The target is an Xre family transcriptional regulator from Pseudomonadota, or possibly one domain of it. Its site for the binder is largely helical, with exposed aliphatic and aromatic side chains bordered by charged loops and an acidic C-terminal tail.

Target sequence: MSEKFGDKLRQMRTGKGVTLEVLAAAVGSSKAYMWQLENKPNAKPSAEMLLKLAGYFSQSPEFFIDDGQIEPSENQMEDSFFRKFKKLSDSDKRTIERMISGLEEKEPE

The starting design is a 91-residue, three-helix minibinder: SIPALASRALMLKRRLMDILDRLREAAEMQKEHKGDKKIQKDAREVKKKLRKQKRRTRRAIRRILRFVRNWLRANGEDELAARVEALEKRQ

Folding the sequences together gives this model.
């Protein structure tokens, strides 16, 4: 629940293409503090910092506080599909080729 | 369905890339703050959590790839199955 703030912060920052250093400078804070906000469990900014972050990202403060589920349960779909084999279509083959290309992306060190 | 599995695998790959980036950042924080006992402790805890998430994410990707490999071979697509198997081994 409180872990959602850090994930939302990281999502907005990386989506905007800025580093922790740039974000920290923009809101008058340190790189270390921004890192802690993004990564520590249950991290919460002060009310003042929340307003600065919301302003920087052009979001209401409520956006960062609202706790929504990040994803629905995916296990049920996997179980259902694994019980049935389907004949390969040309469309499915092209889909698999795209998956392979995406998964071949190099991992950072 | 195949599109759903492919979409899930690609989403898991994005999650994995983010985890790896977070691990790199934690190591950087440790290097930049060697004398800061709190940051060192926080980084160790964050890295421990991230490594656990990494293992779970790789396992999930591997499971999807195994299914797709088997399905491709059942359909006579041995060349494509071999490419999927190579990815499976990288996980």

All structures and binding effects described here are inferred by computation, not observed in experiments. Each mutant is made from the current lead, the best design so far, and compared with it.

Incorporating R22W is predicted to boost affinity. Arg22, in the binder's first helix, pairs with target Asp7 but lies near the like-charged target Arg10. With Trp22 the pose shifts: the indole rests against target Lys44, Pro45 and Ile65, and the residue hydrogen-bonds to the Pro45 backbone. The binder's salt bridges to target Arg10 disappear, while its Arg59 and Arg63 reach target Glu71. A broad ring with a hydrogen-bond donor plausibly suits this partly nonpolar patch. The mutant becomes the current lead.

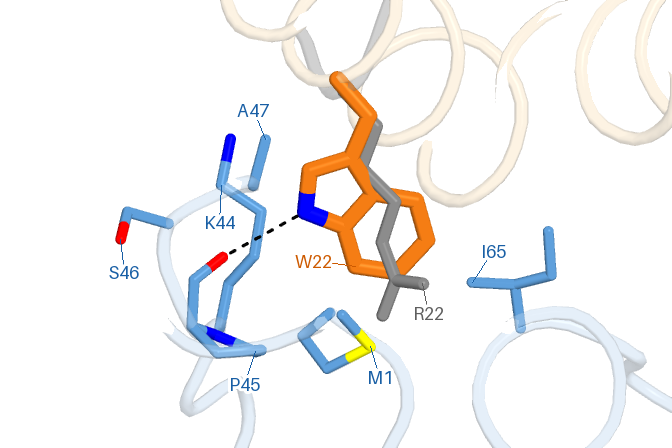
R22W near target Lys44, Pro45 and Ile65, with the old binder laid onto the new pose, the old side chain gray, the new one orange and target residues blue. In every panel, a dashed line is a polar contact in that particular model; the text counts only contacts that most of the models share.

Predicted affinity improves after L72V/V84I. In the second helix, Leu72 touches target Leu88 and Ile96, whereas Val72 keeps only Leu88. In the third, Ile84 retains the contact of Val84 with target Ile100 and adds Ile96. One aliphatic side chain shrinks as the other grows, which may improve the fit around target Ile96, although their contributions cannot be separated. Both edits are kept.

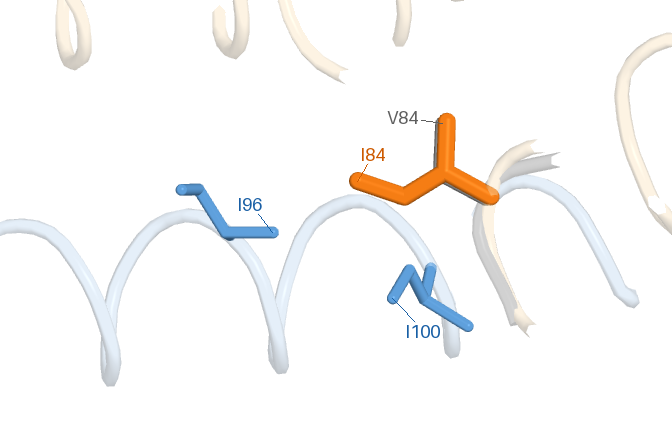
V84I with target Ile96 and Ile100.

In the P3N/A9L/L12K/R14A mutant, modelled recognition of the target is poorer. Asn3 gains a hydrogen bond to target Thr95, Leu9 extends the contact of Ala9 from target Met99 to Leu103, and Lys12 trades nonpolar contact with target Ile70 for a salt bridge to Glu71. Position 14 has no lasting contact in either form. Meanwhile, binder Leu10 loses target Met99 and Gly102. Disturbed packing along the first helix may outweigh the gains, but no single edit can be blamed, and all are dropped.

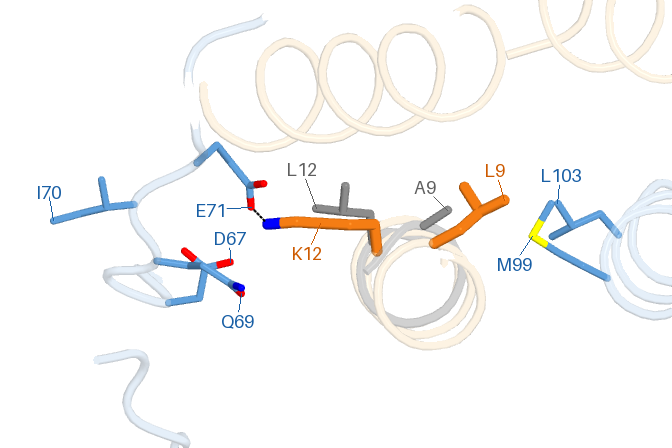
A9L and L12K with target Ile70, Glu71, Met99 and Leu103.

E32R is classed as affinity-preserving by the computation. Glu32, at the end of the first helix, has no persistent partner, while Arg32 forms a salt bridge with target Glu48. Such a peripheral ion pair may earn little because water already solvates both charges well. The current lead stands.

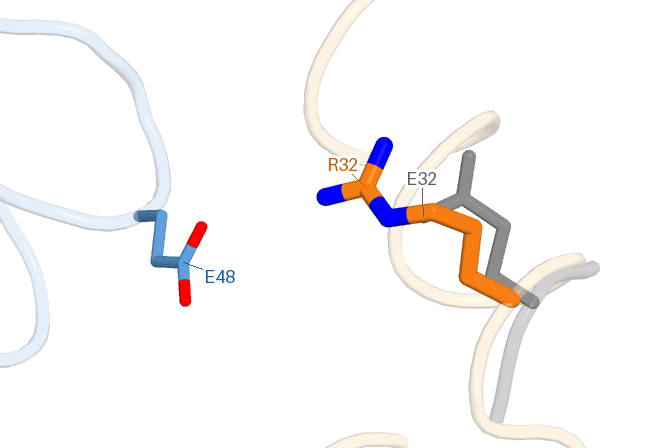
E32R with target Glu48.

With K13I/E77N/I84V, predicted binding worsens sharply. In the current lead, Lys13 hydrogen-bonds to the backbone of target Leu103 and Glu105 and pairs with Glu107, none of which an isoleucine side chain can do. Binder Glu77, in a loop, pairs with target Lys93, and Asn77 lacks that charge. Val84 reverses an earlier edit. The mutant cannot be placed reliably on the target, so its contacts are unknown. Losing two charged anchors at once is a plausible cause, and the edits are discarded.

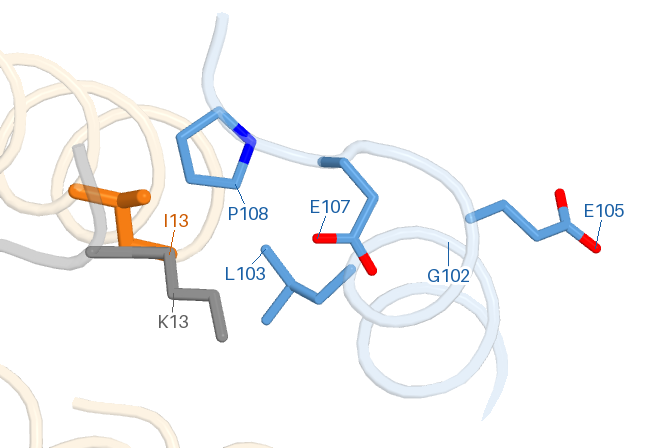
K13I with target Leu103, Glu105 and Glu107.

The binder carrying I2R/R8Y/I39K is expected to outperform the current lead. Arg8 only grazes the target loop, whereas Tyr8 lies along target Ile70, Glu71 and Pro72 and hydrogen-bonds to the backbone from Gln69 to Glu71. Arg2 gives up the contacts of Ile2 with target Leu88, Asp92, Thr95 and Ile96 and sits near the like-charged Arg83 and Lys86 of the target. Lys39 just reaches target Glu48, where Ile39 had no partner. The tyrosine, offering both a flat ring and a hydroxyl, is the most suggestive change, but it is not tested alone. All three edits carry forward.

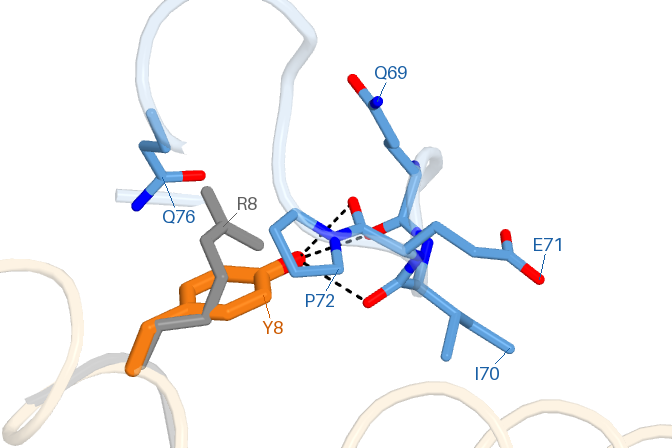
R8Y with target Gln69, Ile70, Glu71 and Pro72.

Incorporating R58L is not predicted to alter affinity appreciably. Arg58, in the second helix, pairs with target Glu107, and Leu58 finds no regular partner. Salt bridges appear elsewhere, from binder Lys39 to target Glu48 and binder Arg63 to target Glu74, and may offset the loss. The edit is not kept.

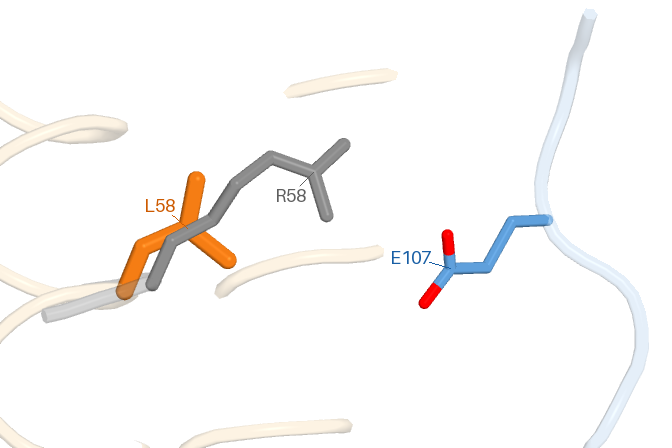
R58L with target Glu107.

Computed affinity is essentially unchanged after L10V. Leu10, in the first helix, covers target Met99 and Gly102, while the shorter Val10 retains only Met99. A smaller nonpolar side chain appears sufficient here, but offers no advantage, and Leu10 stays.

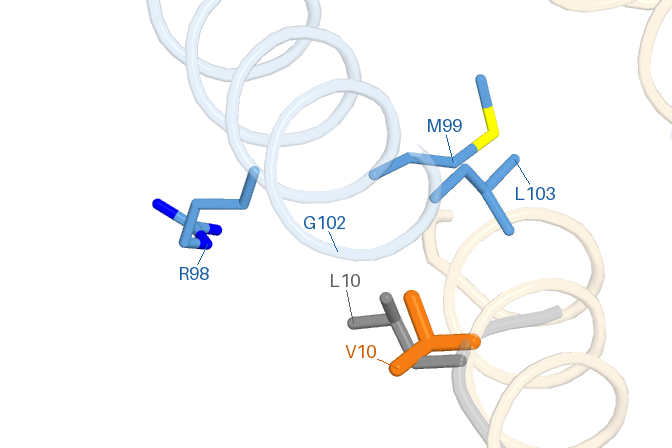
L10V with target Met99 and Gly102.

In the L16H mutant, modelled recognition is intact. Leu16, in the first helix, merely brushes target Glu107, and His16 makes no lasting contact. Binder Lys13 loses its salt bridge to target Glu107, while binder Gln53 gains target Ile65 and Asp66. Position 16 seems to contribute little directly, and the current lead is retained.

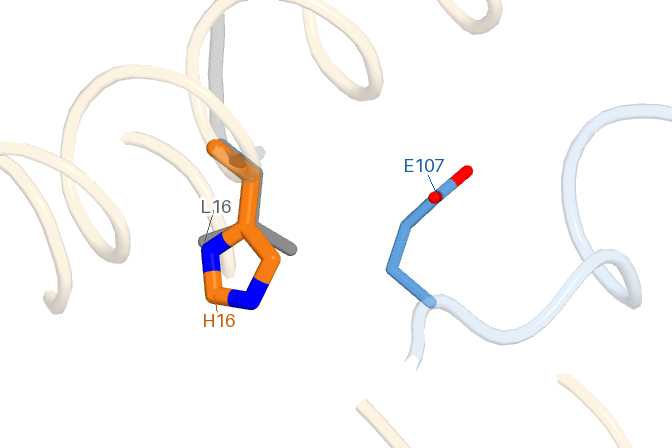
L16H with target Glu107.

E25S is classed as affinity-enhancing in the prediction. Glu25 and Ser25 both touch target Ser46 and hydrogen-bond to the backbone of target Ala47, so these contacts do not explain the gain. Nearby on the first helix, however, Asp18 and Asp21 now form salt bridges with target Lys44. A smaller, uncharged side chain may let this stretch settle more closely against the target. The mutant becomes the current lead.

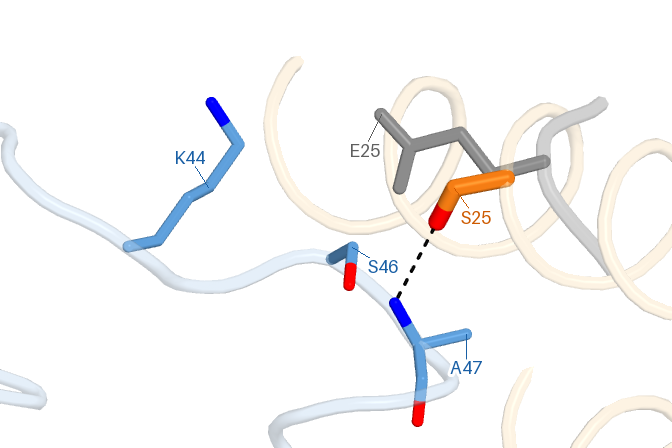
E25S with target Lys44, Ser46 and Ala47.

With D21E/R63K/R83K, predicted binding holds. The longer Glu21 loses the salt bridge of Asp21 with target Lys44. Lys63 keeps the contact of Arg63 with target Met77 but loses its pairing with Glu71. Lys83, in the third helix, exchanges contact with target Ile100 for a salt bridge to Glu97. These charge-conserving edits rearrange ion pairs without evident benefit and are dropped.

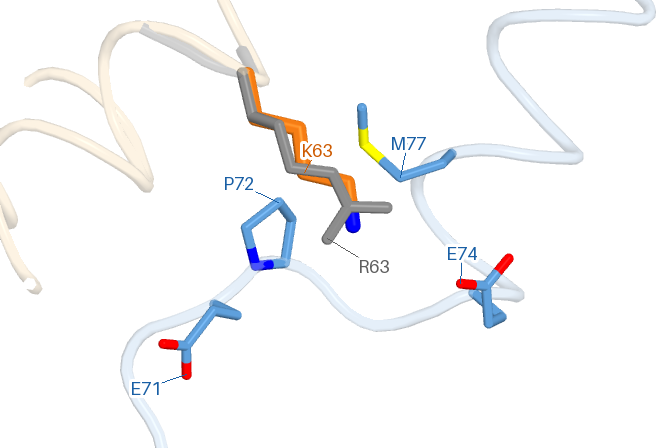
R63K with target Glu71 and Met77.

The binder carrying T57A is expected to match the current lead. Thr57, in the second helix, lies at the limit of contact with target Ile70, and Ala57 no longer reaches it. Little is apparently at stake here, and the edit is not adopted.

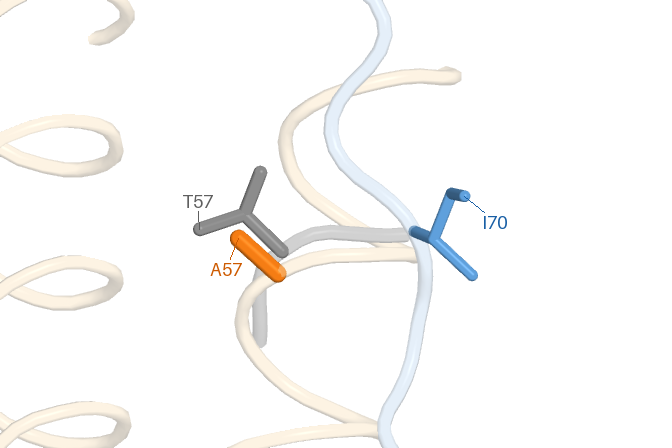
T57A with target Ile70.

Incorporating L10E/I64V/E77K is predicted to reduce affinity. Glu10 loses the contacts of Leu10 with target Met99 and Gly102. Val64 loses the contact of Ile64 with target Pro72 and only skims Met77 and Met99. Lys77 replaces the salt bridge between Glu77 and target Lys93 with a pairing of like charges. A charge facing a nonpolar patch, a shortened side chain and electrostatic repulsion could each contribute. None of the edits is kept.

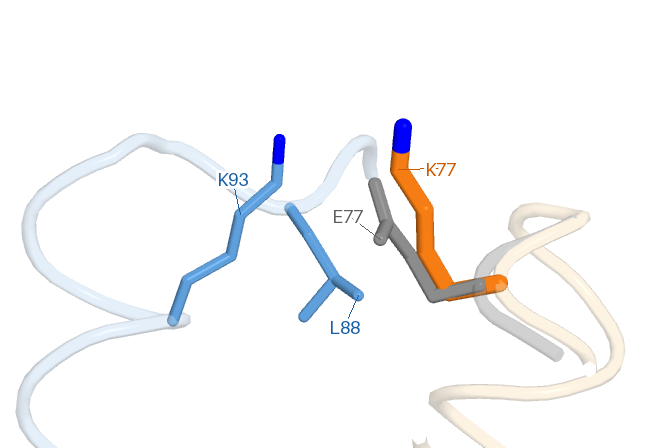
E77K with target Leu88 and Lys93.

Computed affinity stays about the same after L5F. Leu5, early in the first helix, touches target Gln76 and Met77, whereas Phe5 sits among target Phe81, Phe82, Ile96 and Met99. The ring is chemically well matched to this cluster, but binder Tyr8 loses target Ile70 and binder Leu10 loses target Met99, which may cancel the benefit. The current lead stands.

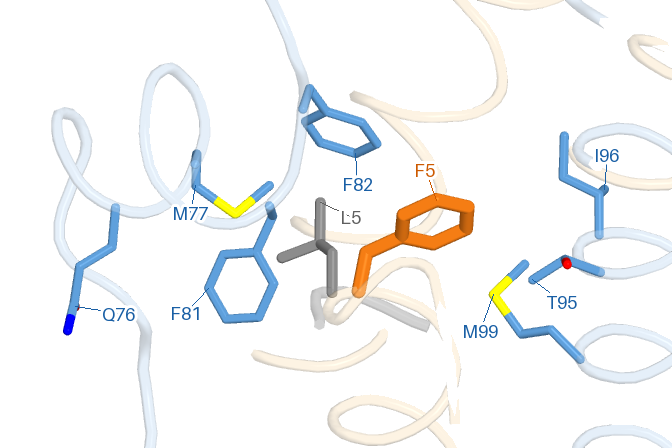
L5F with target Met77, Phe81, Phe82, Ile96 and Met99.

In the V72F mutant, modelled recognition is poorer. Val72 is now only marginally in contact with target Leu88 and Ile96, and Phe72 engages both. Along the same helix, however, Ile61, Leu65 and Val68 lose target Leu103, Met99 and Ile96, respectively. The bulky ring probably props the helix away from the target, and Val72 is retained.

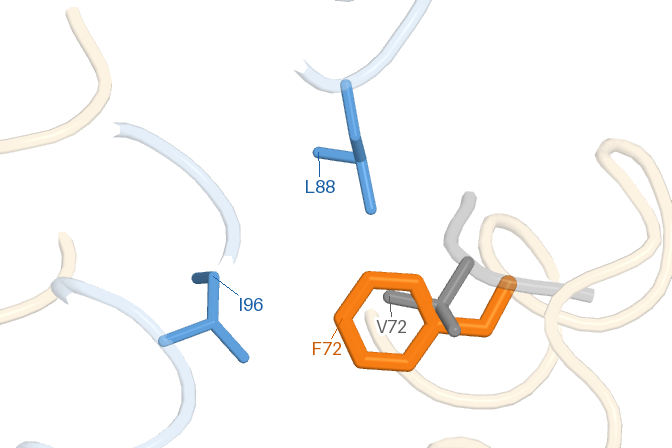
V72F with target Leu88 and Ile96.

L5F/A6R/E32R/T57A is classed as affinity-enhancing by the computation. Phe5 again leaves target Gln76 and Met77 for the cluster of Phe81, Phe82, Ile96 and Met99, and also touches Thr95. Ala6 contacts only target Met99, while the long Arg6 side chain also lies along Thr95 and Arg98. Arg32 turns a like-charge approach to target Glu48 into a salt bridge, and Ala57 gives up a faint contact with target Ile70. L5F, E32R and T57A each appear neutral alone, but A6R is never isolated, so the gain may come from it or from the combination. All four edits are kept.

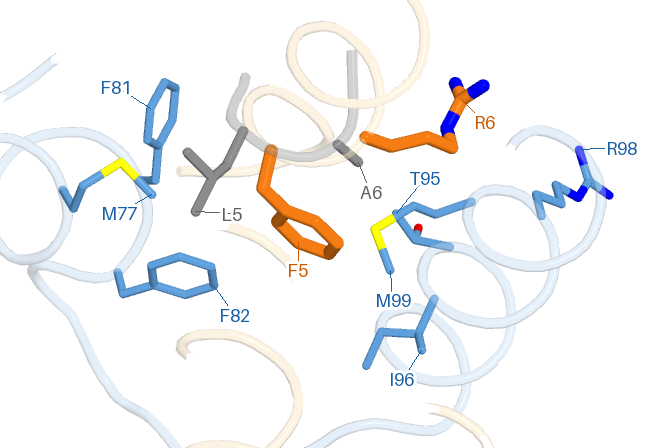
L5F and A6R with target Phe81, Phe82, Thr95, Ile96, Arg98 and Met99.

This mutant is the best design overall, with a confidently modelled interface and far better predicted binding than the start. It carries I2R/L5F/A6R/R8Y/R22W/E25S/E32R/I39K/T57A/L72V/V84I.

Final sequence: SRPAFRSYALMLKRRLMDILDWLRSAAEMQKRHKGDKKKQKDAREVKKKLRKQKRRARRAIRRILRFVRNWVRANGEDELAARIEALEKRQ

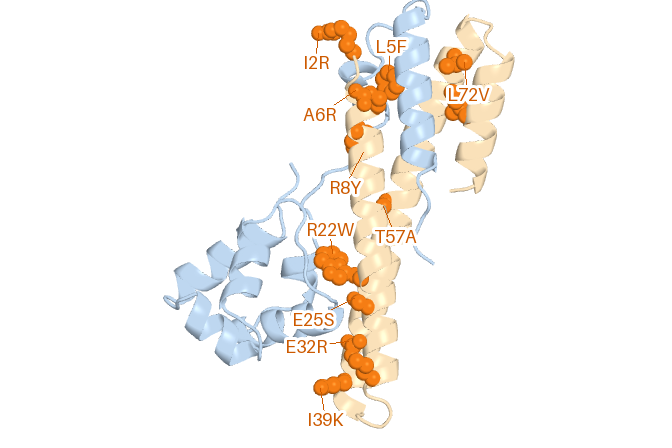
The final complex, with the target pale blue, the binder pale orange and side chains that differ from the start as orange spheres.

The predictions favor a binder that covers the target's nonpolar surface at Phe81, Phe82, Leu88, Ile96, Met99, Ile100 and Leu103. Aromatic side chains at binder positions 5, 67 and 71 and aliphatic ones at 9, 64, 65, 68, 84 and 87 supply that cover. At the neighboring patch around target Pro45 and Ile65, the models favor tryptophan at binder position 22 and a small neutral residue at 25, each supported by a single edit. Tyrosine at 8, against target Pro72 and Phe81, and arginine at 6, along target Thr95 and Met99, are supported only in combination.

Around this core, the predictions favor keeping binder Lys13 against the target's acidic tail and binder Glu77 opposite target Lys93, though that evidence also comes from combined edits. Basic binder residues at 32, 39, 56, 59, 63 and 66 complement target Glu48, Glu71 and Glu74, and binder Asp18 and Asp21 complement target Lys44, but adding or removing one peripheral salt bridge changes little. The models argue against a bulky ring at binder position 72 and, less directly, against a charge at 10, a positive residue at 77, or any new contact gained by displacing the surrounding nonpolar packing.